# Nanobody Mutations Against an NlpC/P60 Domain: A Step-by-Step Study

The target is an NlpC/P60 domain-containing protein from Pseudomonadota.

Target sequence: MDIPYRYGGNTPKGGFDCSGLIVYVYNKAAGIKLPRTIQLMSTKGRSIEGQPPAPGDLVFFNTTGEKYSHAGIYVGQGRFVHAPSAGGTVRLDYITSPYWAAKFTEARRITP

Starting nanobody, numbered sequentially along the chain: EVQLVESGGGLVQAGGSLRLSCVASGITSNVNAMAWYRQPPGNERDWVATILVELIFYADSVKGRFTVSRDNAKNTLYLQMNSLEPEDTATYYCWDNFNQIWGQGTLVTVSS

The two are predicted to dock like this:
Amino acid sequence: MDIPYRYGGNTPKGGFDCSGLIVYVYNKAAGIKLPRTIQLMSTKGRSIEGQPPAPGDLVFFNTTGEKYSHAGIYVGQGRFVHAPSAGGTVRLDYITSPYWAAKFTEARRITP
Amino acid sequence: EVQLVESGGGLVQAGGSLRLSCVASGITSNVNAMAWYRQPPGNERDWVATILVELIFYADSVKGRFTVSRDNAKNTLYLQMNSLEPEDTATYYCWDNFNQIWGQGTLVTVSS
């Protein structure tokens, strides 16, 4: 994947920020209109607390000192896709890596 | 009322190719956000691939050999499997996270 991170971006051609990627996927995949901020997204669906995530679940992280400051979409076997930050690209990371495990907040399932 | 039906499995010699189909039906079904899994005989289900709109992710064991595609007009997800090896022998399933459903599976047997 080589789609660039772009602040305010929400299209593949224009690039994505972290919430823009999620809004795009959920709109195109299921017609679900998620809020544009991670904090508001974190109020949607239900927590899957204690269960393994499934492909399509949202995964939330604390990257700024605030819970729910970053998010991505789980894709399988511990991997999630996200637009990490300026200067980067949409990429996969492991939830269980030392960096991401230390920042993990929760996973949530959005169903119609 | 949402159903997933896989087809296209069969017996193939090593080095051969097969194309699997997953037809999704029902009011809220679609193929823009789904996953392929496989279950080798006597083993657990293994993740194979996830599609999130234009973003497609593969397990390392199949990358470069398998390709996911879709036809939204037919509500069908495809798995093109090339350069098949005996280790690819499994029942292949598609999975829809939004509806929390599996298909019935289609058996692929790769002979040496």

Every structure and every outcome here is computed, not measured, so real binding could turn out differently.

## Step 1: p.Ala33Gly and p.Phe57Val

Q: The starting design is the first template. Position 33 is in the binder's CDR1 and position 57 in its CDR2. What happens when p.Ala33Gly and p.Phe57Val are made together?

A: The pair comes out ahead in the prediction, by a plain margin, and both mutations join the template. Residue 33 only grazes the target's Ala29, before and after. Phe57 lies against the target's Met1, Val75, Val81 and Leu92, while Val57 keeps only Val75 and Leu92. The binder's Leu55 picks up contact with Val81. One contact gained against two lost does not explain the improvement, and nothing here separates the two mutations.

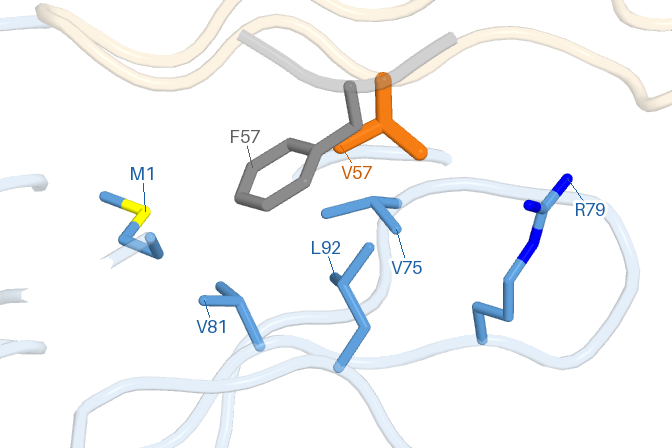
Close-up of p.Phe57Val, with the old side chain in gray, the new one in orange, and the target's Met1, Val75, Arg79, Val81 and Leu92 in blue. These views use one predicted model apiece and draw its polar contacts as dashes; the text follows the consensus of the predictions, so the two can differ.

## Step 2: p.Asn30Asp, p.Val31Asp and p.Phe98Tyr

Q: Two mutations fall in CDR1, p.Asn30Asp and p.Val31Asp, and one in CDR3, p.Phe98Tyr. How does the trio compare with the template?

A: It comes out far behind in the prediction, and the template stays as it was. In the template, the Asn30 side chain hydrogen-bonds to the backbone of the target's Ala29, Val31 has no lasting contact, and Phe98 sits against the target's Tyr26, Ala29 and Ala30. With the mutations, the model finds no reliable placement for these residues. One possible reason is that the hydroxyl of Tyr98 suits a largely nonpolar patch less well than plain Phe, but the two new negative charges could matter as much.

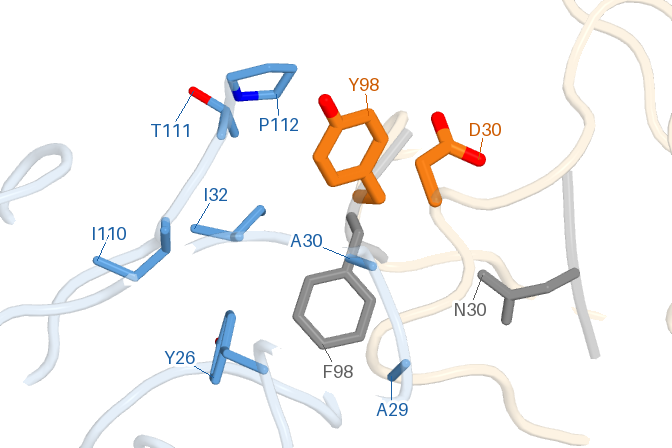
Close-up of p.Phe98Tyr and p.Asn30Asp, with the target's Tyr26, Ala29, Ala30, Ile32, Ile110, Thr111 and Pro112.

## Step 3: p.Asn32Asp, p.Val57Phe and p.Asn97Leu

Q: One mutation is made in each loop: p.Asn32Asp in CDR1, p.Val57Phe in CDR2, which restores the starting residue, and p.Asn97Leu in CDR3. What does the prediction say?

A: Ahead of the template, again by a plain margin, so all three are carried forward alongside Gly33. Asp32 keeps its contact with the target's Ala29 but loses the hydrogen bond Asn32 makes to the backbone of Lys28. Phe57 now reaches the target's Val81, Arg91 and Leu92. Asn97 gives up hydrogen bonds to Asp57 and to the backbone of Pro55, and Leu97 rests against Pro55 and Gly56 instead.

The whole binder also shifts. Its Tyr37 side chain gains a hydrogen bond to the backbone of the target's Val75, and its Asp46 side chain gains one to Gln77. Trp47 trades its hold on Val75 and Gly76 for a hydrogen bond from its own backbone to Gln77. The added nonpolar surface at 57 and 97 may help, though the three mutations cannot be told apart.

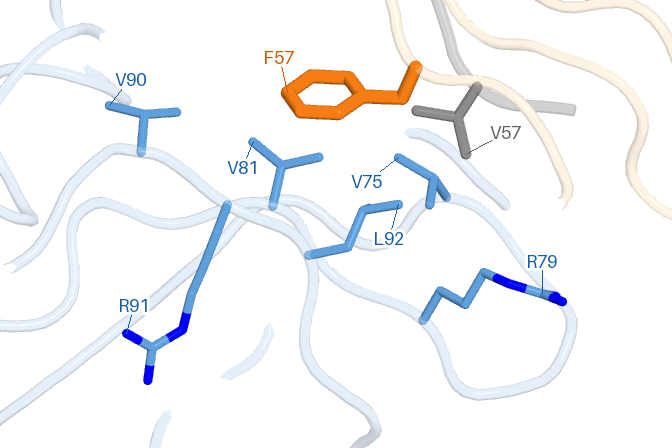
Close-up of p.Val57Phe, with the target's Val75, Arg79, Val81, Val90, Arg91 and Leu92.

## Step 4: p.Glu54Tyr and p.Ile56Gly

Q: Both mutations lie in CDR2. How do p.Glu54Tyr and p.Ile56Gly fare together?

A: This pair lands far behind in the prediction and is not kept. Glu54 touches the target's Pro12 and Tyr24 and hydrogen-bonds to Tyr24. Tyr54 keeps both neighbors and adds Ile3, but the hydrogen bond is gone. Residue 56 makes only marginal contact with Met1 either way. Elsewhere, the binder's Phe98 gains Thr111, while Leu52 loses Val81 and the Gln100 side chain loses its hydrogen bond to the backbone of Pro55. These modest changes do not clearly account for so large a drop.

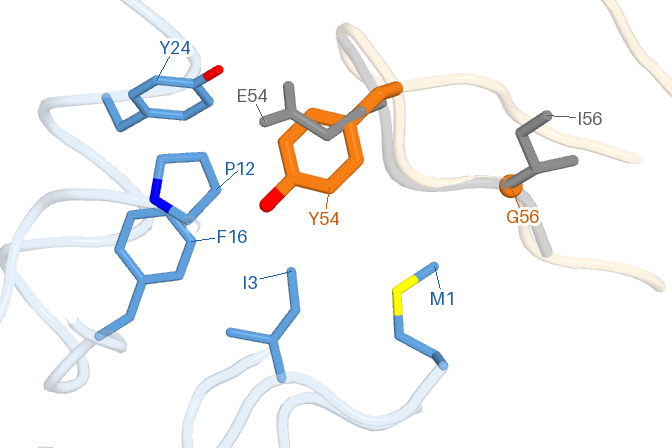
Close-up of p.Glu54Tyr and p.Ile56Gly, with the target's Met1, Ile3, Pro12, Phe16 and Tyr24.

## Step 5: p.Leu52Glu and p.Leu55Ile

Q: Two leucines of CDR2 change, through p.Leu52Glu and p.Leu55Ile. Where does the design end up?

A: Far behind the template in the prediction, which therefore stands. Leu52 sits against the target's Val25 and Val81, and Leu55 against Met1 and Ile3. After the mutations neither residue has a dependable modelled position. A likely reason is that Glu52 brings a negative charge to a spot lined by nonpolar side chains, although the part played by Ile55 remains unknown.

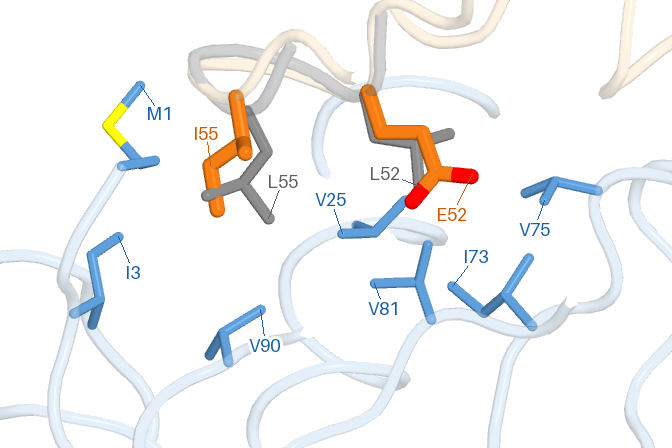
Close-up of p.Leu52Glu and p.Leu55Ile, the variant laid onto the earlier design's pose, with the target's Met1, Ile3, Val25, Ile73, Val75, Val81 and Val90.

## Step 6: p.Leu55Tyr, p.Phe57Tyr and p.Leu97Trp

Q: CDR2 receives p.Leu55Tyr and p.Phe57Tyr, and CDR3 receives p.Leu97Trp. What follows from all three?

A: The design falls far behind in the prediction, and none of the three is kept. Tyr55 leaves the target's Met1, keeps Ile3 and adds Leu21, Val25 and Val90. Tyr57 exchanges Arg91 for Val75. Trp97 gives up Pro55, keeps Gly56 and reaches Tyr26 and Ala29.

The binder shifts as well: Tyr37 and Asp46 lose their hydrogen bonds to the target, and Trp47 returns to Val75 and Gly76. Contacts are not scarce, so their number is no explanation. The extra bulk at 55 and 97 may be what disturbs the fit.

## Step 7: p.Leu97Met and p.Phe98Trp

Q: Neighboring CDR3 residues change through p.Leu97Met and p.Phe98Trp. How does the pair compare?

A: It trails the template by a large margin in the prediction and is dropped. Met97 keeps the target's Pro55 but swaps Gly56 for Val75. Phe98 touches Val25, Tyr26, Ala29 and Ala30, and its backbone hydrogen-bonds to Thr111. Trp98 keeps only Ala29 from that set, adds Gly56 and loses the hydrogen bond. The hydrogen bonds from the binder's Tyr37 and Asp46 disappear too. Trp is larger than Phe and may not fit the same space, though Met97 could contribute.

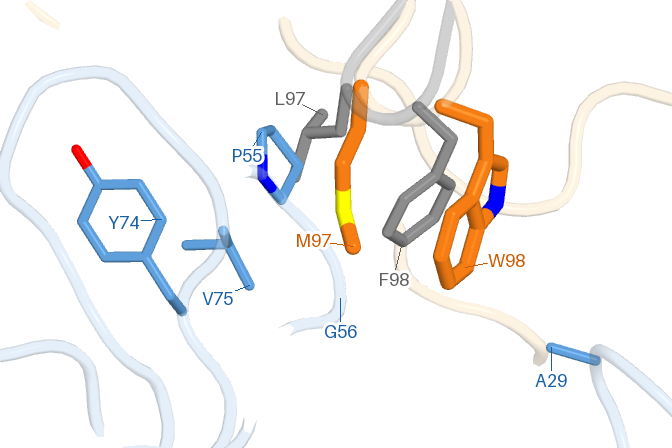
Close-up of p.Phe98Trp and p.Leu97Met, the old binder laid onto the new pose, with the target's Ala29, Pro55, Gly56, Tyr74 and Val75.

## Step 8: p.Leu52Ile, p.Val53Met and p.Leu97Arg

Q: CDR2 takes p.Leu52Ile and p.Val53Met while CDR3 takes p.Leu97Arg. What is the result?

A: A large loss: the design comes out far behind in the prediction, and the template is unchanged. Leu52 normally meets the target's Val25 and Val81, Val53 meets Tyr24 and Lys28, and Leu97 meets Pro55 and Gly56. None of the three replacements can be placed with confidence. Arg97 puts a positive charge where a nonpolar side chain made the contact, which is a plausible cause, but the two CDR2 mutations are not cleared.

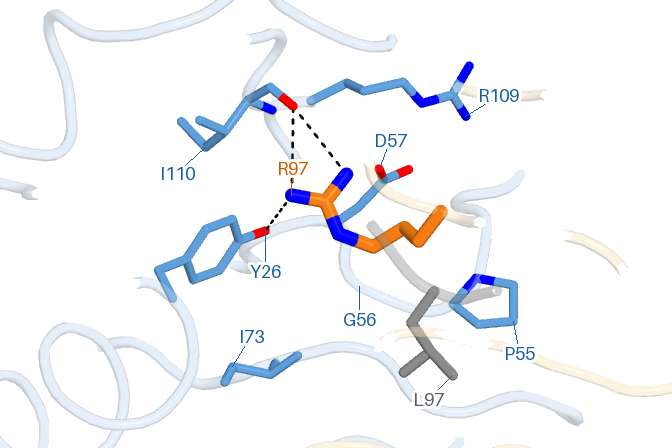
Close-up of p.Leu97Arg, with the target's Tyr26, Pro55, Gly56, Asp57, Ile73, Arg109 and Ile110.

## Step 9: p.Leu52Lys and p.Val53Ile

Q: Adjacent CDR2 residues change through p.Leu52Lys and p.Val53Ile. Does the template hold its place?

A: It does, since the pair is far behind in the prediction. The template's Leu52 contacts with the target's Val25 and Val81, and its Val53 contacts with Tyr24 and Lys28, have no trustworthy counterpart in the new model. Lys52, like Glu52 in step 5, sets a charge among nonpolar neighbors. That both signs of charge accompany a collapse suggests that charge itself is unwelcome here, but neither was tried alone.

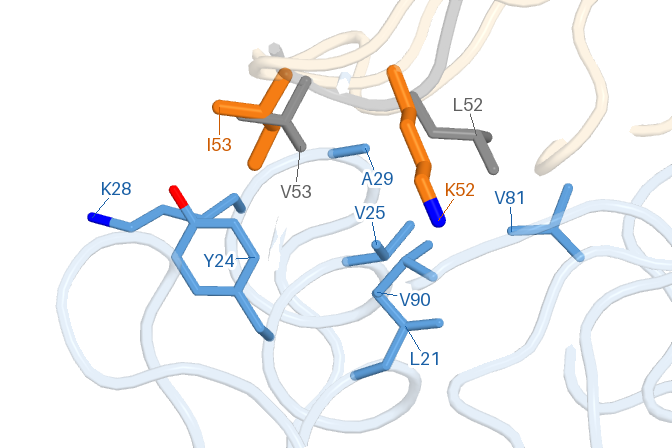
Close-up of p.Leu52Lys and p.Val53Ile, the variant laid onto the earlier design's pose, with the target's Leu21, Tyr24, Val25, Lys28, Ala29, Val81 and Val90.

## Step 10: p.Ile56Thr and p.Phe98Tyr

Q: p.Ile56Thr in CDR2 is combined with p.Phe98Tyr in CDR3. How does the prediction rank them?

A: Behind the template, by a plain rather than a large margin, so neither is kept. Ile56 has only a marginal contact with the target's Met1, and Thr56 has none that lasts. Tyr98 retains Ala30 and the backbone hydrogen bond to Thr111, but it exchanges Val25, Tyr26 and Ala29 for Ile32 and Thr111. The binder's Trp47 gains Val75 and its Phe57 gains Val90. The polar hydroxyl of Tyr98 may explain its poorer hold on the nonpolar patch.

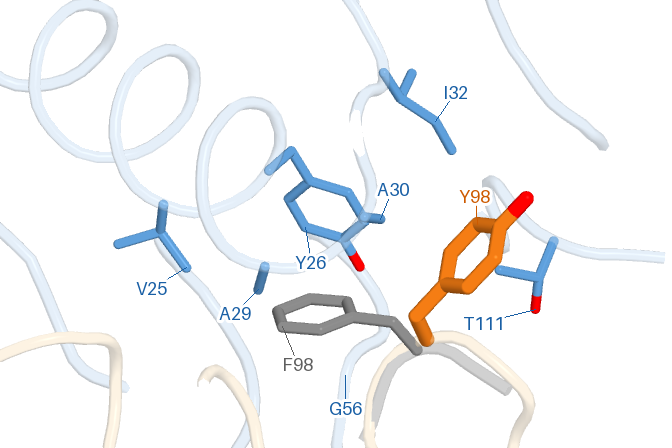
Close-up of p.Phe98Tyr, with the target's Val25, Tyr26, Ala29, Ala30, Ile32, Gly56 and Thr111.

## Step 11: p.Glu54Val and p.Phe98Met

Q: CDR2 changes by p.Glu54Val and CDR3 by p.Phe98Met. What becomes of the design?

A: It comes out level with the template in the prediction, and the template is retained. Val54 keeps contact with the target's Pro12 but loses Tyr24 altogether, including the hydrogen bond. Met98 holds Tyr26, Ala29, Ala30 and the backbone hydrogen bond to Thr111, giving up only Val25. Met is nonpolar and fairly large, which may be why it substitutes well for Phe. A small gain and a small loss could also be canceling out.

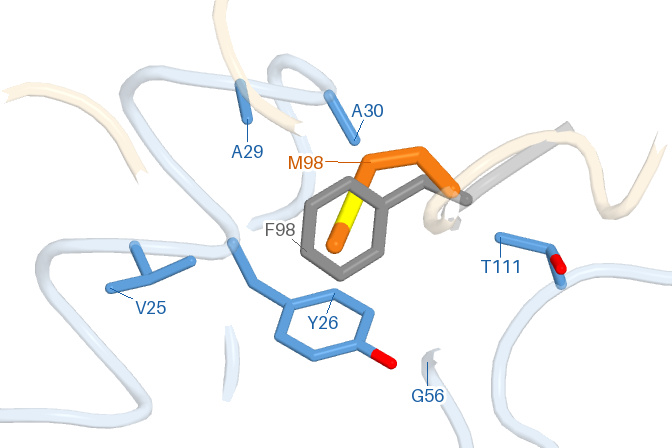
Close-up of p.Phe98Met, with the target's Val25, Tyr26, Ala29, Ala30, Gly56 and Thr111.

## Step 12: p.Gly33Val and p.Phe57Tyr

Q: p.Gly33Val is made in CDR1 and p.Phe57Tyr in CDR2. How do they do together?

A: Far behind in the prediction, so Gly33 and Phe57 remain. Val33 settles more firmly against the target's Ala29 than Gly33 does. Tyr57 keeps Val81 and Leu92 but loses Arg91. One contact strengthened and one lost do not explain a drop of this size.

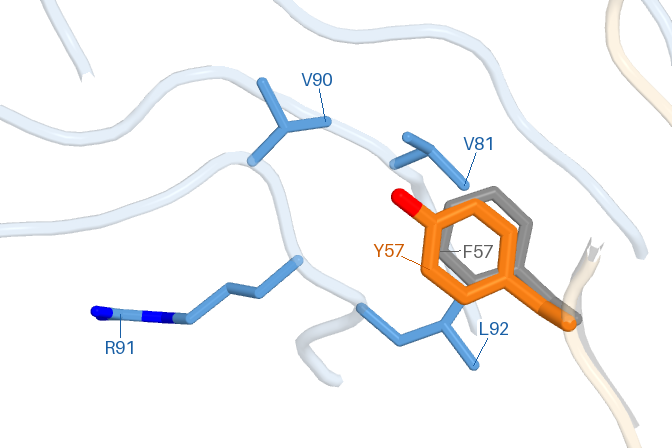
Close-up of p.Phe57Tyr, with the target's Val81, Val90, Arg91 and Leu92.

## Step 13: p.Glu54Asp, p.Leu97Trp and p.Gln100Met

Q: One CDR2 mutation, p.Glu54Asp, joins two in CDR3, p.Leu97Trp and p.Gln100Met. Where does this leave the design?

A: Well short of the template, with a large deficit in the prediction, and nothing is carried over. Asp54 keeps the hydrogen bond to the target's Tyr24 but no longer lies against Pro12 or Tyr24. Trp97 keeps Pro55 and Gly56 and adds Val25, Tyr26 and Ile73. The Gln100 side chain hydrogen-bonds to Asp57, Arg109 and the backbone of Pro55, and Met100 retains only a nonpolar contact with Arg109.

The binder's Trp95 and Phe98 also lose hydrogen bonds, to the backbone of Pro55 and to Thr111 respectively. Met cannot replace the hydrogen bonds of the Gln side chain, which probably costs something, but the three mutations remain entangled.

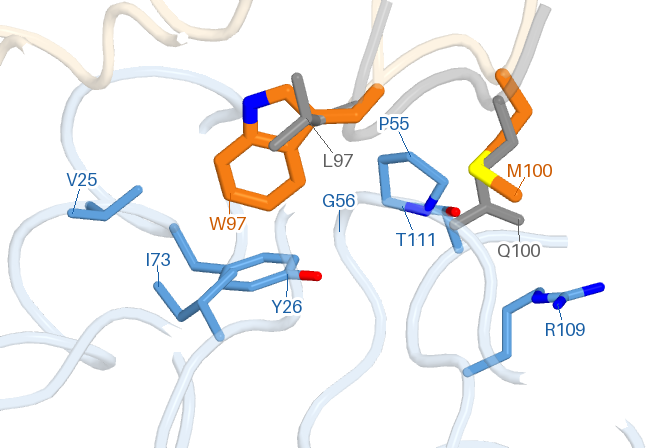
Close-up of p.Leu97Trp and p.Gln100Met, with the target's Val25, Tyr26, Pro55, Gly56, Ile73, Arg109 and Thr111.

## Step 14: p.Val53Arg, p.Leu55Ile and p.Phe98Val

Q: p.Val53Arg and p.Leu55Ile alter CDR2, and p.Phe98Val alters CDR3. What does the combination do?

A: It comes out far behind in the prediction, and the template stays. Val53 rests against the target's Tyr24 and Lys28, Leu55 against Met1 and Ile3, and Phe98 against Val25, Tyr26, Ala29 and Ala30. The model gives none of the replacements a reliable position. Arg53 would bring a positive charge near the positive Lys28, and Val98 is much smaller than Phe. Either could be to blame.

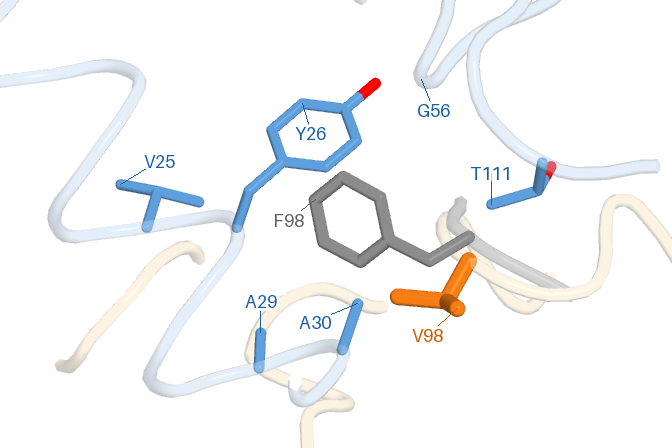
Close-up of p.Phe98Val, the variant laid onto the earlier design's pose, with the target's Val25, Tyr26, Ala29, Ala30, Gly56 and Thr111.

## Step 15: p.Gly33Leu, p.Phe57Tyr and p.Leu97Phe

Q: Each loop takes one mutation: p.Gly33Leu in CDR1, p.Phe57Tyr in CDR2 and p.Leu97Phe in CDR3. How do the three compare with the template?

A: There is no real difference in the prediction, and the template is kept. Leu33 makes proper contact with the target's Tyr26 and Ala29. Tyr57 exchanges Arg91 for Val75, and Phe97 stays on Pro55 and Gly56. The binder's Tyr37 and Asp46 lose their hydrogen bonds, while Trp47 regains Val75 and Gly76. These gains and losses may roughly balance.

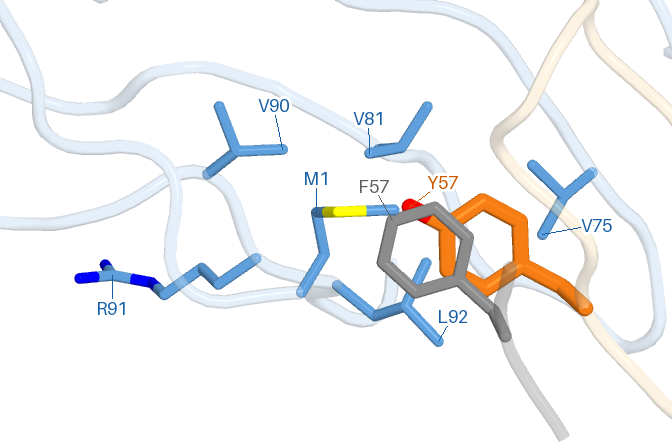
Close-up of p.Phe57Tyr, with the target's Met1, Val75, Val81, Val90, Arg91 and Leu92.

## Step 16: p.Phe57Gln, p.Leu97Tyr and p.Phe98Asn

Q: CDR2 changes by p.Phe57Gln, and CDR3 by p.Leu97Tyr and p.Phe98Asn. What is the verdict?

A: Far behind in the prediction, leaving the template as it is. Phe57 covers the target's Val81, Arg91 and Leu92, Leu97 covers Pro55 and Gly56, and Phe98 covers Val25, Tyr26, Ala29 and Ala30. None of these contacts survives in a form the model supports. All three replacements are more polar than the residues they displace, which probably suits these mostly nonpolar surfaces poorly.

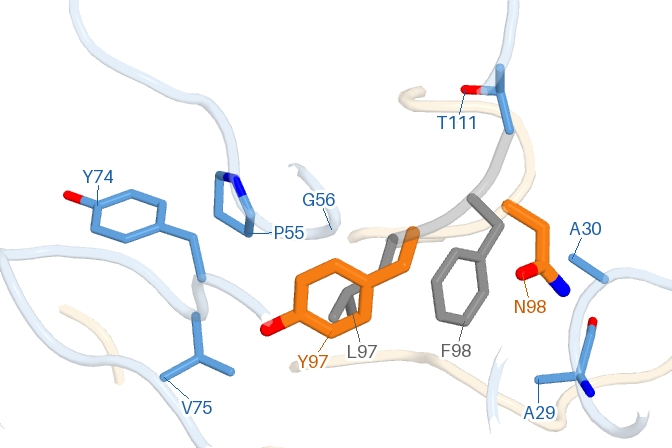
Close-up of p.Phe98Asn and p.Leu97Tyr, the variant laid onto the earlier design's pose, with the target's Ala29, Ala30, Pro55, Gly56, Tyr74, Val75 and Thr111.

## Step 17: p.Leu55Tyr, p.Phe57Glu and p.Phe98Trp

Q: p.Leu55Tyr and p.Phe57Glu fall in CDR2, p.Phe98Trp in CDR3. How does this set perform?

A: Once more the prediction puts the variant far behind, and the template carries on. Tyr55 moves from the target's Met1 and Ile3 to Val81 and Val90. Glu57 holds only Leu92. Trp98 keeps all four of Phe98's side-chain neighbors but loses the backbone hydrogen bond to Thr111. Hydrogen bonds from the binder's Asp46 and Trp95 vanish too. The charge of Glu57 next to nonpolar Leu92 is a reasonable suspect, though not an isolated one.

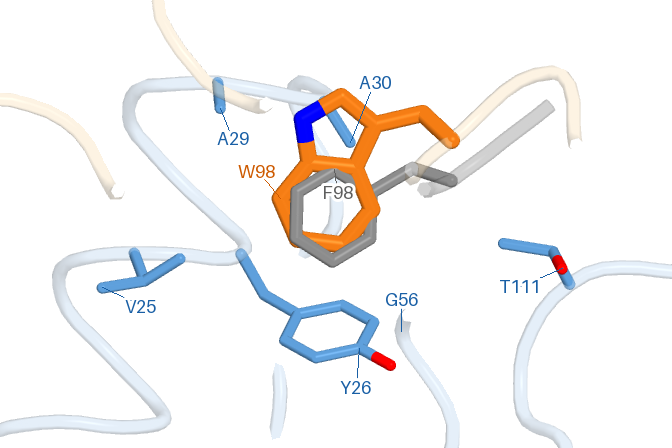
Close-up of p.Phe98Trp, with the target's Val25, Tyr26, Ala29, Ala30, Gly56 and Thr111.

## Step 18: p.Asn30Ser and p.Asp32Leu

Q: Both mutations are in CDR1. What do p.Asn30Ser and p.Asp32Leu change?

A: Very little: the pair comes out level in the prediction, and the template is not replaced. Ser30 still hydrogen-bonds through its side chain to the backbone of the target's Ala29, and Leu32 touches Ala29 just as Asp32 does. The preserved contacts fit the unchanged outcome.

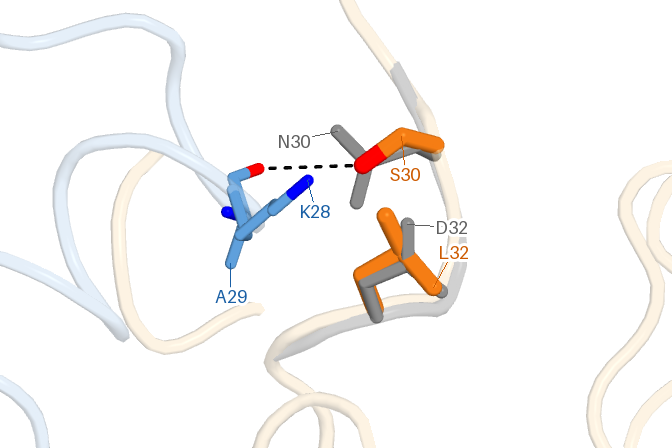
Close-up of p.Asp32Leu and p.Asn30Ser, with the target's Lys28 and Ala29.

## Step 19: p.Phe57Tyr and p.Leu97Phe

Q: p.Phe57Tyr in CDR2 and p.Leu97Phe in CDR3 are made with Gly33 left in place. How do they rank?

A: Behind the template in the prediction, by a plain margin, so neither is adopted. Tyr57 loses the target's Arg91, while Phe97 keeps Pro55 and Gly56 and adds Val75. The binder's Leu52 lets go of Val81 and its Leu55 of Ile3. Step 15 differs only in also having Leu33, and it comes out level, so Leu33 seems to offset part of the cost in that setting.

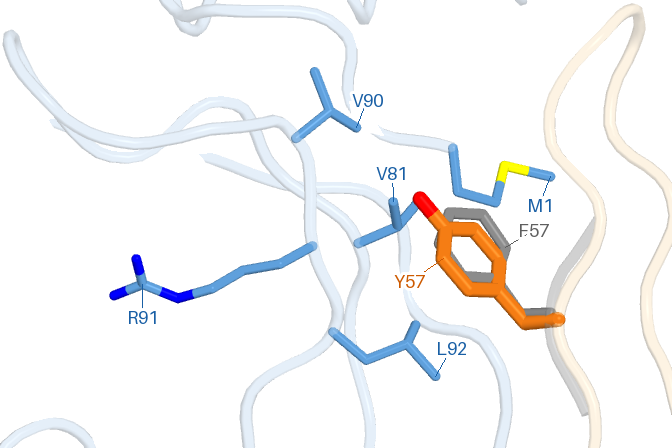
Close-up of p.Phe57Tyr, with the target's Met1, Val81, Val90, Arg91 and Leu92.

## The best design

The best design is the template set in step 3. It differs from the start by p.Asn32Asp, p.Ala33Gly and p.Asn97Leu, with Phe57 back in its original state, and it comes out far ahead of the start in the prediction.

Final sequence: EVQLVESGGGLVQAGGSLRLSCVASGITSNVDGMAWYRQPPGNERDWVATILVELIFYADSVKGRFTVSRDNAKNTLYLQMNSLEPEDTATYYCWDLFNQIWGQGTLVTVSS

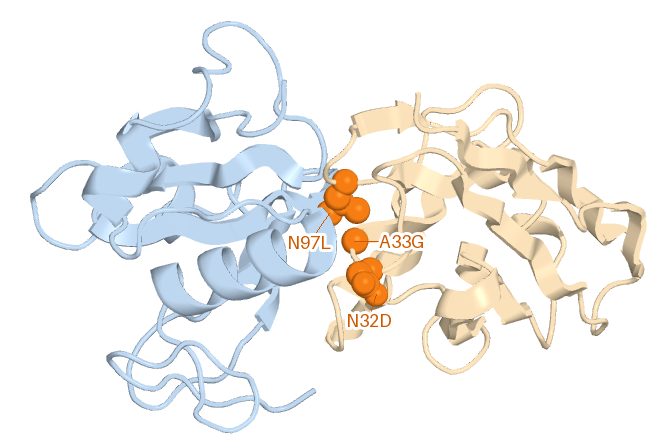
The whole final complex, with the target in pale blue, the binder in pale orange, and the side chains that differ from the start as orange spheres.

## What this target wants from a binder

The predictions favor a nonpolar CDR2 surface. Leu52 faces the target's Val25 and Val81, and Leu55 faces Met1 and Ile3. Every variant that changes either residue falls far behind, though always in company. Val53, beside Tyr24 and Lys28, follows the same pattern. Charge at 52 or 53 looks especially risky.

At 57, a nonpolar side chain is favored. Phe is in the best design and Val was part of an earlier gain, Tyr gives mixed results, and Gln and Glu appear only in large losses.

In CDR3, position 98 wants a nonpolar side chain that fills the patch formed by the target's Val25, Tyr26, Ala29 and Ala30. Phe serves, and Met may. Tyr, Trp, Val and Asn all occur in losing combinations. Position 97, against Pro55 and Gly56, favors Leu. Phe is tolerated in one setting and not in another, while Trp, Tyr, Met and Arg appear only in large losses. Gln100 is worth keeping for its hydrogen bonds, although it was tested only once, with other changes.

CDR1 is more forgiving. Asn or Ser at 30 can hydrogen-bond to the backbone of Ala29, and Asp or Leu at 32 does equally well. Gly33 is a safe choice, since larger residues there give mixed results. Glu54 bonds to Tyr24, yet Val54 appears in a variant that comes out level, so that bond may not be essential.

Overall, the predictions favor keeping nonpolar side chains of suitable size on the nonpolar patches, keeping hydrogen bonds around the edges, and avoiding charge or excess bulk in between.